# Changes to a minibinder for 7,8-dihydroneopterin aldolase

Our target was 7,8-dihydroneopterin aldolase from Triticeae.

Target sequence: MAGHGEEEPPTTGKVGGDKLILRGLQFHGFHGVKQEEKTLGQKFVIDVDAWMDLAAAGDSDDISHTVSYSDIYRIAKGVVEGPSHNLLESVAQSIANTTLLKFPQISAVRVKVGKPHVAVQGVVDYLGVEILRHRKA

Starting binder: GEEKVYEYNITLKSGKKFYVKFFVEGDEIDAFLTNINSYPNIVASYKNGEEPWLPETPELSEEEKEEIKRKIRELAEKVKRLQ

Co-folded model of the target and the binder:
Amino acid sequence: MAGHGEEEPPTTGKVGGDKLILRGLQFHGFHGVKQEEKTLGQKFVIDVDAWMDLAAAGDSDDISHTVSYSDIYRIAKGVVEGPSHNLLESVAQSIANTTLLKFPQISAVRVKVGKPHVAVQGVVDYLGVEILRHRKA
Amino acid sequence: GEEKVYEYNITLKSGKKFYVKFFVEGDEIDAFLTNINSYPNIVASYKNGEEPWLPETPELSEEEKEEIKRKIRELAEKVKRLQ
């Protein structure tokens, strides 16, 4: 009979553990340093991973034990369809930071922000950034 | 359903300025308030039927936070009447 008090707390919420997954969120935004980007805008594609303990929700089938995908989607939409950022790093940071601030249950967020067609010279199919942010203890 | 968008600027008594964007689809009304004085970070969110959410931040006084909540509620009522 193992597990008498000596079991370490789950490492849920660490990168590599349980997570919520959003992929391929698309929004039109006006982010960028080039004037064309600020005036014409373009499509941005967002992926979000949000690490949190999913065991309670899995056991209970109770939505109060998880964070809604819709709420994370709305944050991404609000940032990308909001005021212009100069850098993709800034867009990604805003999505990650807002998500962590709004949902205490989430311990880490990975945000990928991409431009699937590229206004740079030549032959790039995709440009983007991917960041990882942890909740500070 | 078809999404409608309403955009507003809020200026606090302190002079601080924020951009608010409302997204309306059917009976759903969502909004985000973004700082426009410097780095464009989200400083509040709103969803119909709920109190406005603001993160804890030392950059805004309690009076400023209450002013923001009041102005968001006023704008939300205006947006509802436009439907």

Every structure and outcome here was computed from models of the binding interface, and none was measured.

## E3W

We begin with E3W, in a loop of the binder. E3 formed a salt bridge with the target's K77, while also lying near the like-charged E81. Built from the starting design, this candidate was predicted to be by far the weaker binder.

The model could not place it on the target with confidence, so we had no new contacts to read. Trading a charged partner for a bulky ring may have been the cost.

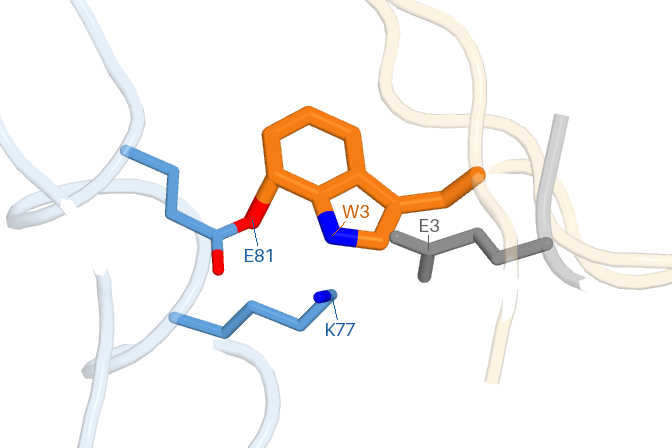
E3W beside the target's K77 and E81, with the old side chain gray, the new one orange and the target's residues blue. These views use one predicted model apiece and draw its polar contacts as dashes; the text counts only contacts that most of the models share.

## Y19F and D30H

Next came Y19F and D30H together. Y19, on the binder's second strand, rested against the target's P83, and D30, on the third, lay along the target's R74 in a salt bridge. With these changes, the binder's predicted hold tightened, and this became the best design so far.

F19 still rested on P83, as suits a ring facing a proline. H30 kept the packing on R74 and made a hydrogen bond in place of the salt bridge. Elsewhere, the binder's V43 and W53 met the target's T98, while its P40 and I42 lost their packing. Neither change could be credited alone, and we carried both forward.

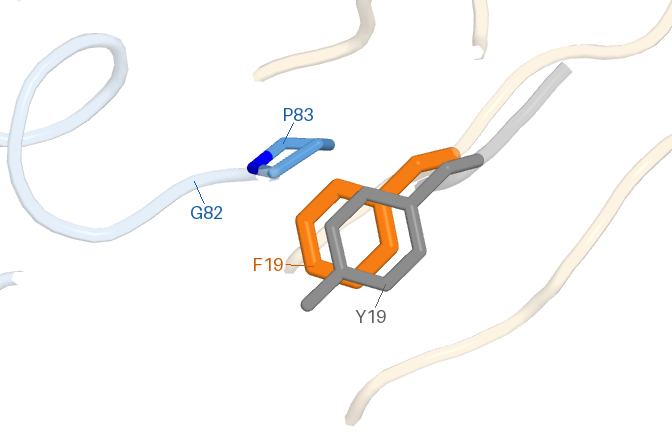
Y19F with the target's G82 and P83.

## E3S

Now back to the binder's E3 and its salt bridge with the target's K77, this time with E3S. The candidate's affinity was estimated to be far lower than that of the best design so far.

Serine only grazed K77. The binder shifted, its E25 paired with the target's R74, and its I42 displaced V43 and W53 as the contact for the target's T98. A short, neutral side chain probably could not anchor the loop as glutamate had.

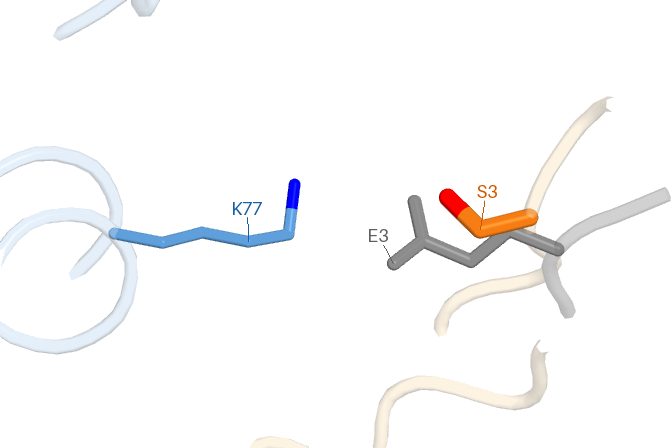
E3S with the target's K77.

## F32Y

Through F32Y, a hydroxyl was added to a ring on the binder's third strand that lay against G78 in a target helix. Predicted affinity fell sharply.

Y32 touched the target's R74 and I75 as well as G78, so more contact did not mean a better fit. Glycine leaves a shallow patch on a helix that a flat ring can cover, and a polar tip may have been hard to accommodate there.

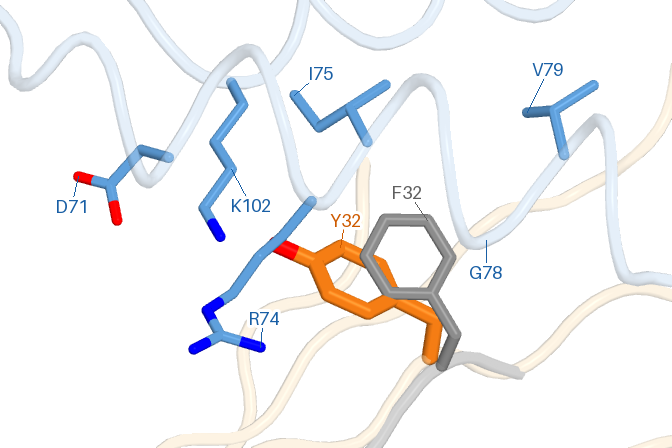
F32Y with the target's R74, I75, G78 and their neighbors.

## H30E

H30E put an acid where the binder's histidine had packed against and hydrogen-bonded to the target's R74. Modelled binding seemed weaker than for the best design so far.

Notice that E30 did form a salt bridge with R74 and still packed against it. But the binder moved, with its P40 and I42 regaining contact and its V43 leaving the target's T98. The charge pair apparently did not make up for that repositioning.

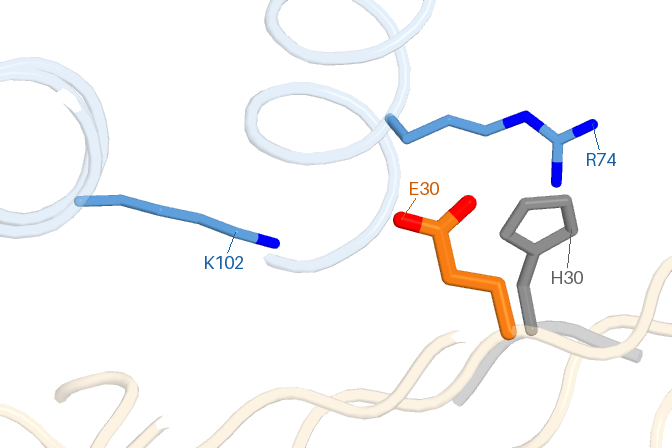
H30E with the target's R74 and K102.

## N41P and V43S

This candidate combined N41P and V43S. The binder's N41, in a loop, hydrogen-bonded to the target's S94, and V43, on the fourth strand, sat against the target's T98. Against the best design so far, the pair likely lost on predicted binding, and by a wide margin.

No reliable placement emerged. Proline removes the hydrogen-bonding amide and constrains the backbone, while serine gives up nonpolar surface. Either change, or both, could have been responsible.

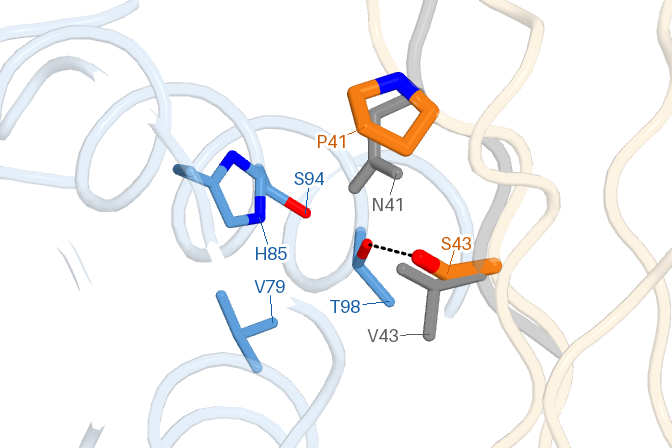
N41P and V43S with the target's V79, H85, S94 and T98.

## E28S

E28S shortened a residue on the binder's third strand that formed a salt bridge with the target's R74. Built from the best design so far, the candidate was computed to be much the weaker binder.

S28 found no lasting contact, and the binder shifted. A negative charge near the arginine may have helped keep it in position.

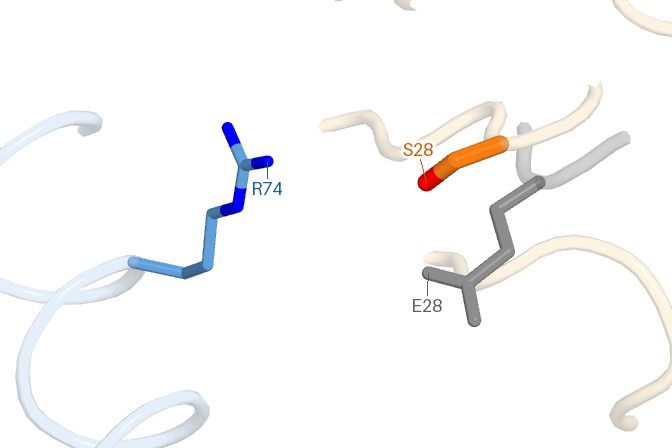
E28S with the target's R74.

## F32L

F32L exchanged the binder's ring over the target's G78 for a branched, nonpolar side chain. With this change, the predicted hold loosened greatly.

L32 touched the target's I75 and G78. Farther along, the binder's F19 picked up the target's G82, while its T34 lost P83. Being hydrophobic was apparently not enough, and the flat shape of phenylalanine probably mattered.

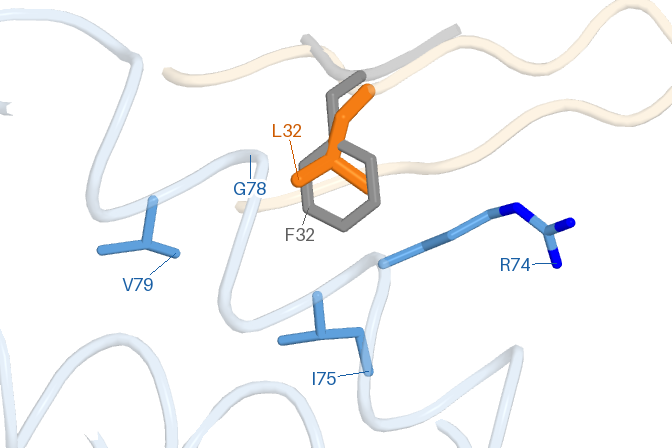
F32L with the target's R74, I75, G78 and V79.

## H30E and S45L

Here H30E was paired with S45L. The binder's H30 had packed on and hydrogen-bonded to the target's R74, and S45, on the fourth strand, had hydrogen-bonded to the target's K102. Affinity was estimated to be far below that of the best design so far.

E30 again lay along R74 in a salt bridge. L45 packed against the target's I75 and K102 but could offer no side-chain hydrogen bond. Because H30E alone had cost less, leucine probably added to the loss, through its bulk or its lack of a hydroxyl.

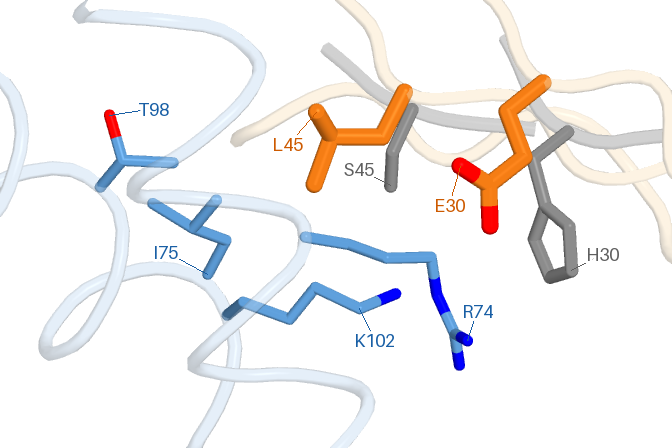
H30E and S45L with the target's R74, I75, T98 and K102.

## F32W

Through F32W, the binder's ring against the target's G78 was enlarged. Computed affinity dropped steeply.

W32 packed on the target's R74, I75 and G78 and even hydrogen-bonded to the backbone of R74. Meanwhile, the binder's W53 lost the target's T98. As with tyrosine, a larger and partly polar ring seemed to fit less well despite touching more.

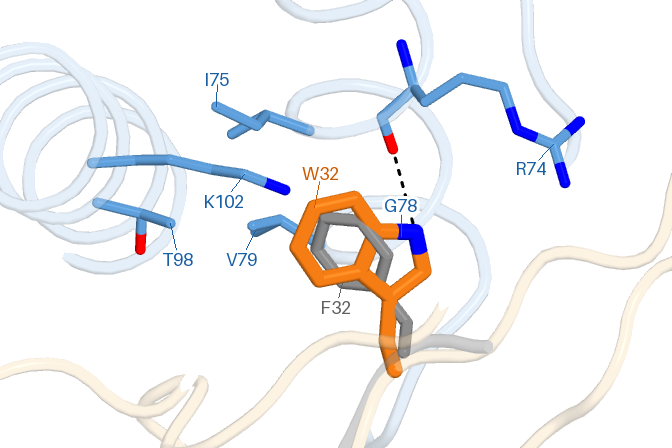
F32W with the target's R74, I75, G78 and surrounding residues.

## F19W and S45E

F19W and S45E altered two binder positions, the ring resting on the target's P83 and the hydroxyl bonded to its K102. Predicted binding appeared weaker than for the best design so far.

W19 spread across the target's G82 and P83, and E45 formed a salt bridge with K102. The binder's H30 lost its hydrogen bond to the target's R74. These contacts did not clearly explain the result, and we could not separate the two changes.

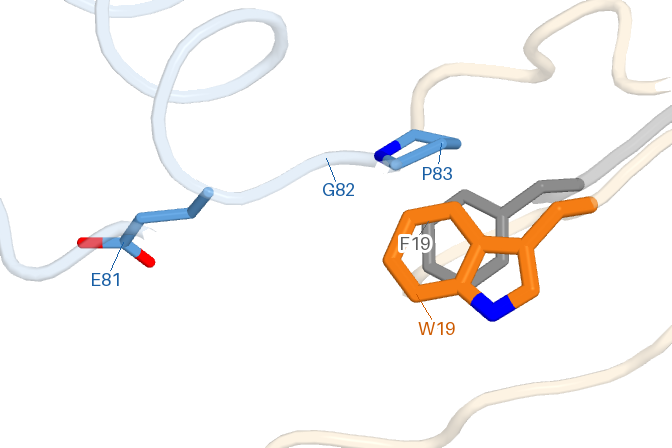
F19W with the target's E81, G82 and P83.

## F32Q

F32Q placed a flexible, polar side chain where the binder's phenylalanine had covered the target's G78. Against the best design so far, it likely lost heavily on computed binding.

Q32 hydrogen-bonded to the backbone of the target's R74 but no longer packed on G78. The binder's P40 and I42 regained contact as its V43 left the target's T98. Taken with tyrosine, leucine and tryptophan, this suggested a site that preferred a flat, nonpolar ring of phenylalanine's size.

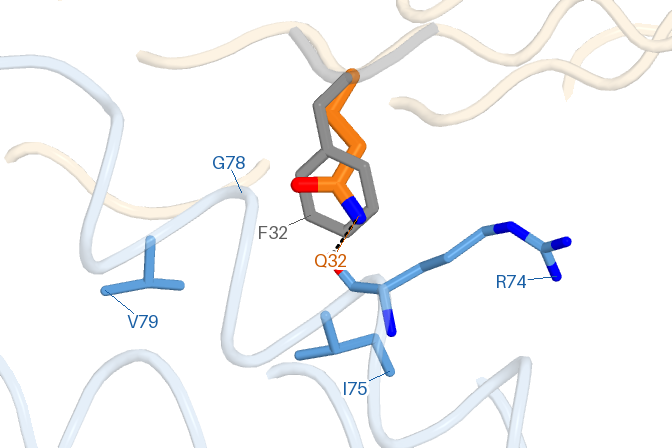
F32Q with the target's R74, I75, G78 and V79.

## S45T

S45T added a methyl group to the binder residue that hydrogen-bonded to the target's K102. Built from the best design so far, this candidate was predicted to be the stronger binder, and we carried the change forward.

T45 kept the bond to K102, although the binder's H30 lost its bond to the target's R74. No new contact accounted for the gain. Threonine favors strands, so it may have steadied the backbone while retaining the small hydroxyl-bearing side chain that leucine and glutamate lacked.

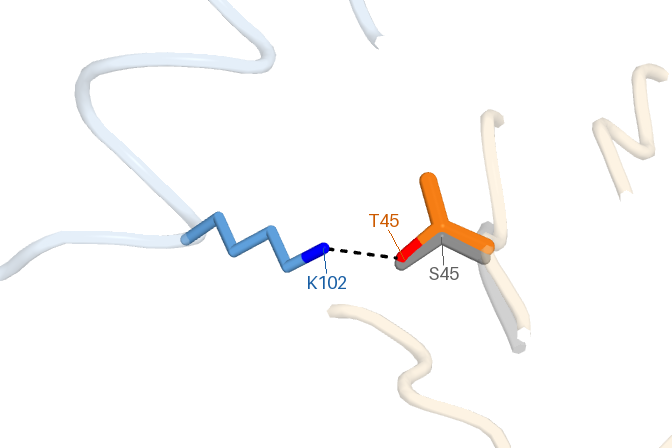
S45T with the target's K102.

## V43L

On the design now carrying T45, V43L lengthened the binder side chain that sat against the target's T98. With this change, the modelled hold loosened considerably.

L43 kept no stable contact. The binder shifted and its F32 lost the target's V79, though H30 recovered its hydrogen bond to R74. Valine's compact, branched shape probably suited both the strand and the space beside T98.

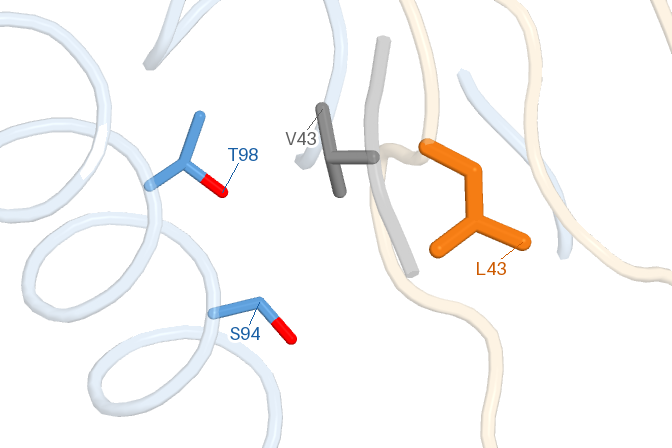
V43L with the target's S94 and T98.

## E3A

E3A trimmed the binder's loop glutamate, which by now formed salt bridges with both R74 and K77 of the target and still lay near its E81. Affinity was estimated to be lower than that of the best design so far.

A3 had no persistent contact. The binder's K21 traded its hydrogen bond to the backbone of E81 for a salt bridge with that residue, and H30 bonded to R74 again. As with the other replacements here, losing the attraction to the target's positive charges seemed to outweigh any relief from repulsion by E81.

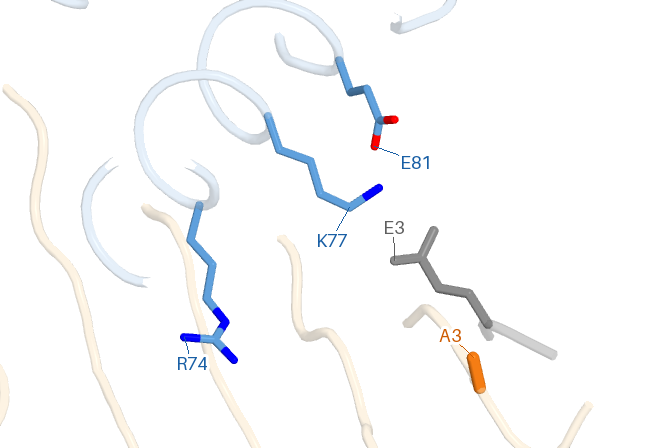
E3A with the target's R74, K77 and E81.

## E28Y

Through E28Y, an aromatic ring replaced the binder's E28, which in this design only brushed the target's R74. Predicted affinity fell a long way.

Y28 both packed against R74 and hydrogen-bonded to it, so the contacts did not explain the loss. Serine and tyrosine each removed a negative charge, which might have mattered even without a close salt bridge.

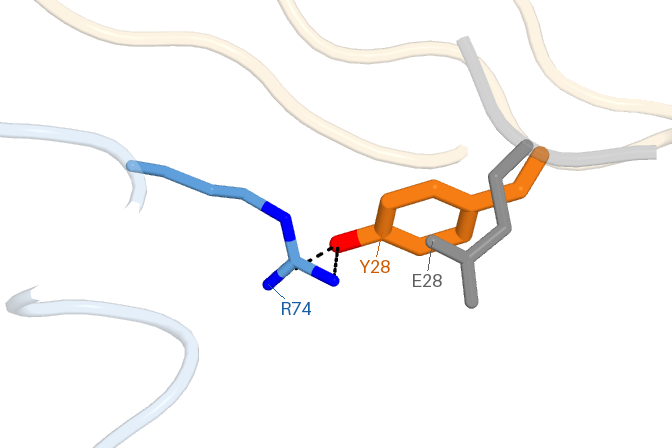
E28Y with the target's R74.

## What the predictions favor

The best design overall carried Y19F, D30H and S45T. It was predicted to bind far more strongly than the starting design, with a confidently modelled interface.

Final binder: GEEKVYEYNITLKSGKKFFVKFFVEGDEIHAFLTNINSYPNIVATYKNGEEPWLPETPELSEEEKEEIKRKIRELAEKVKRLQ

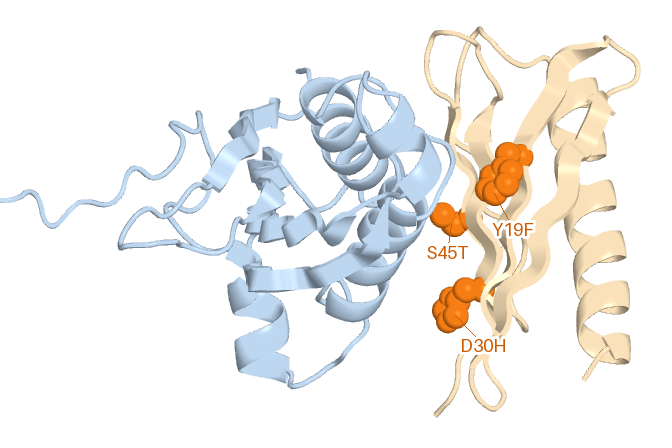
The whole final complex, with the target pale blue, the binder pale orange and the side chains that differ from the start shown as orange spheres.

So what did this target want? The predictions favored close-fitting nonpolar side chains against its helices: the binder's F32 over the target's G78 and V79, and V43 against T98. The binder's F23 also lay on the target's K77, and W53 and P55 covered the area around L101, though these were never varied. At the target's P83, the binder offered F19 and T34, with phenylalanine favored only as part of a double change.

Near the target's R74 and K77, the predictions favored glutamate at binder positions 3 and 28, but histidine over glutamate at 30. Facing the target's K102, they favored a small hydroxyl-bearing residue at 45, threonine above serine. The binder's N41 and K21 added hydrogen bonds to the target's S94 and the backbone of E81.

The predictions argued against changing the size or polarity of F32, lengthening V43, removing the charge at 3 or 28, and combining proline at 41 with serine at 43. They also warned against adding contacts for their own sake, since extra packing, hydrogen bonds and salt bridges repeatedly came with weaker predicted binding.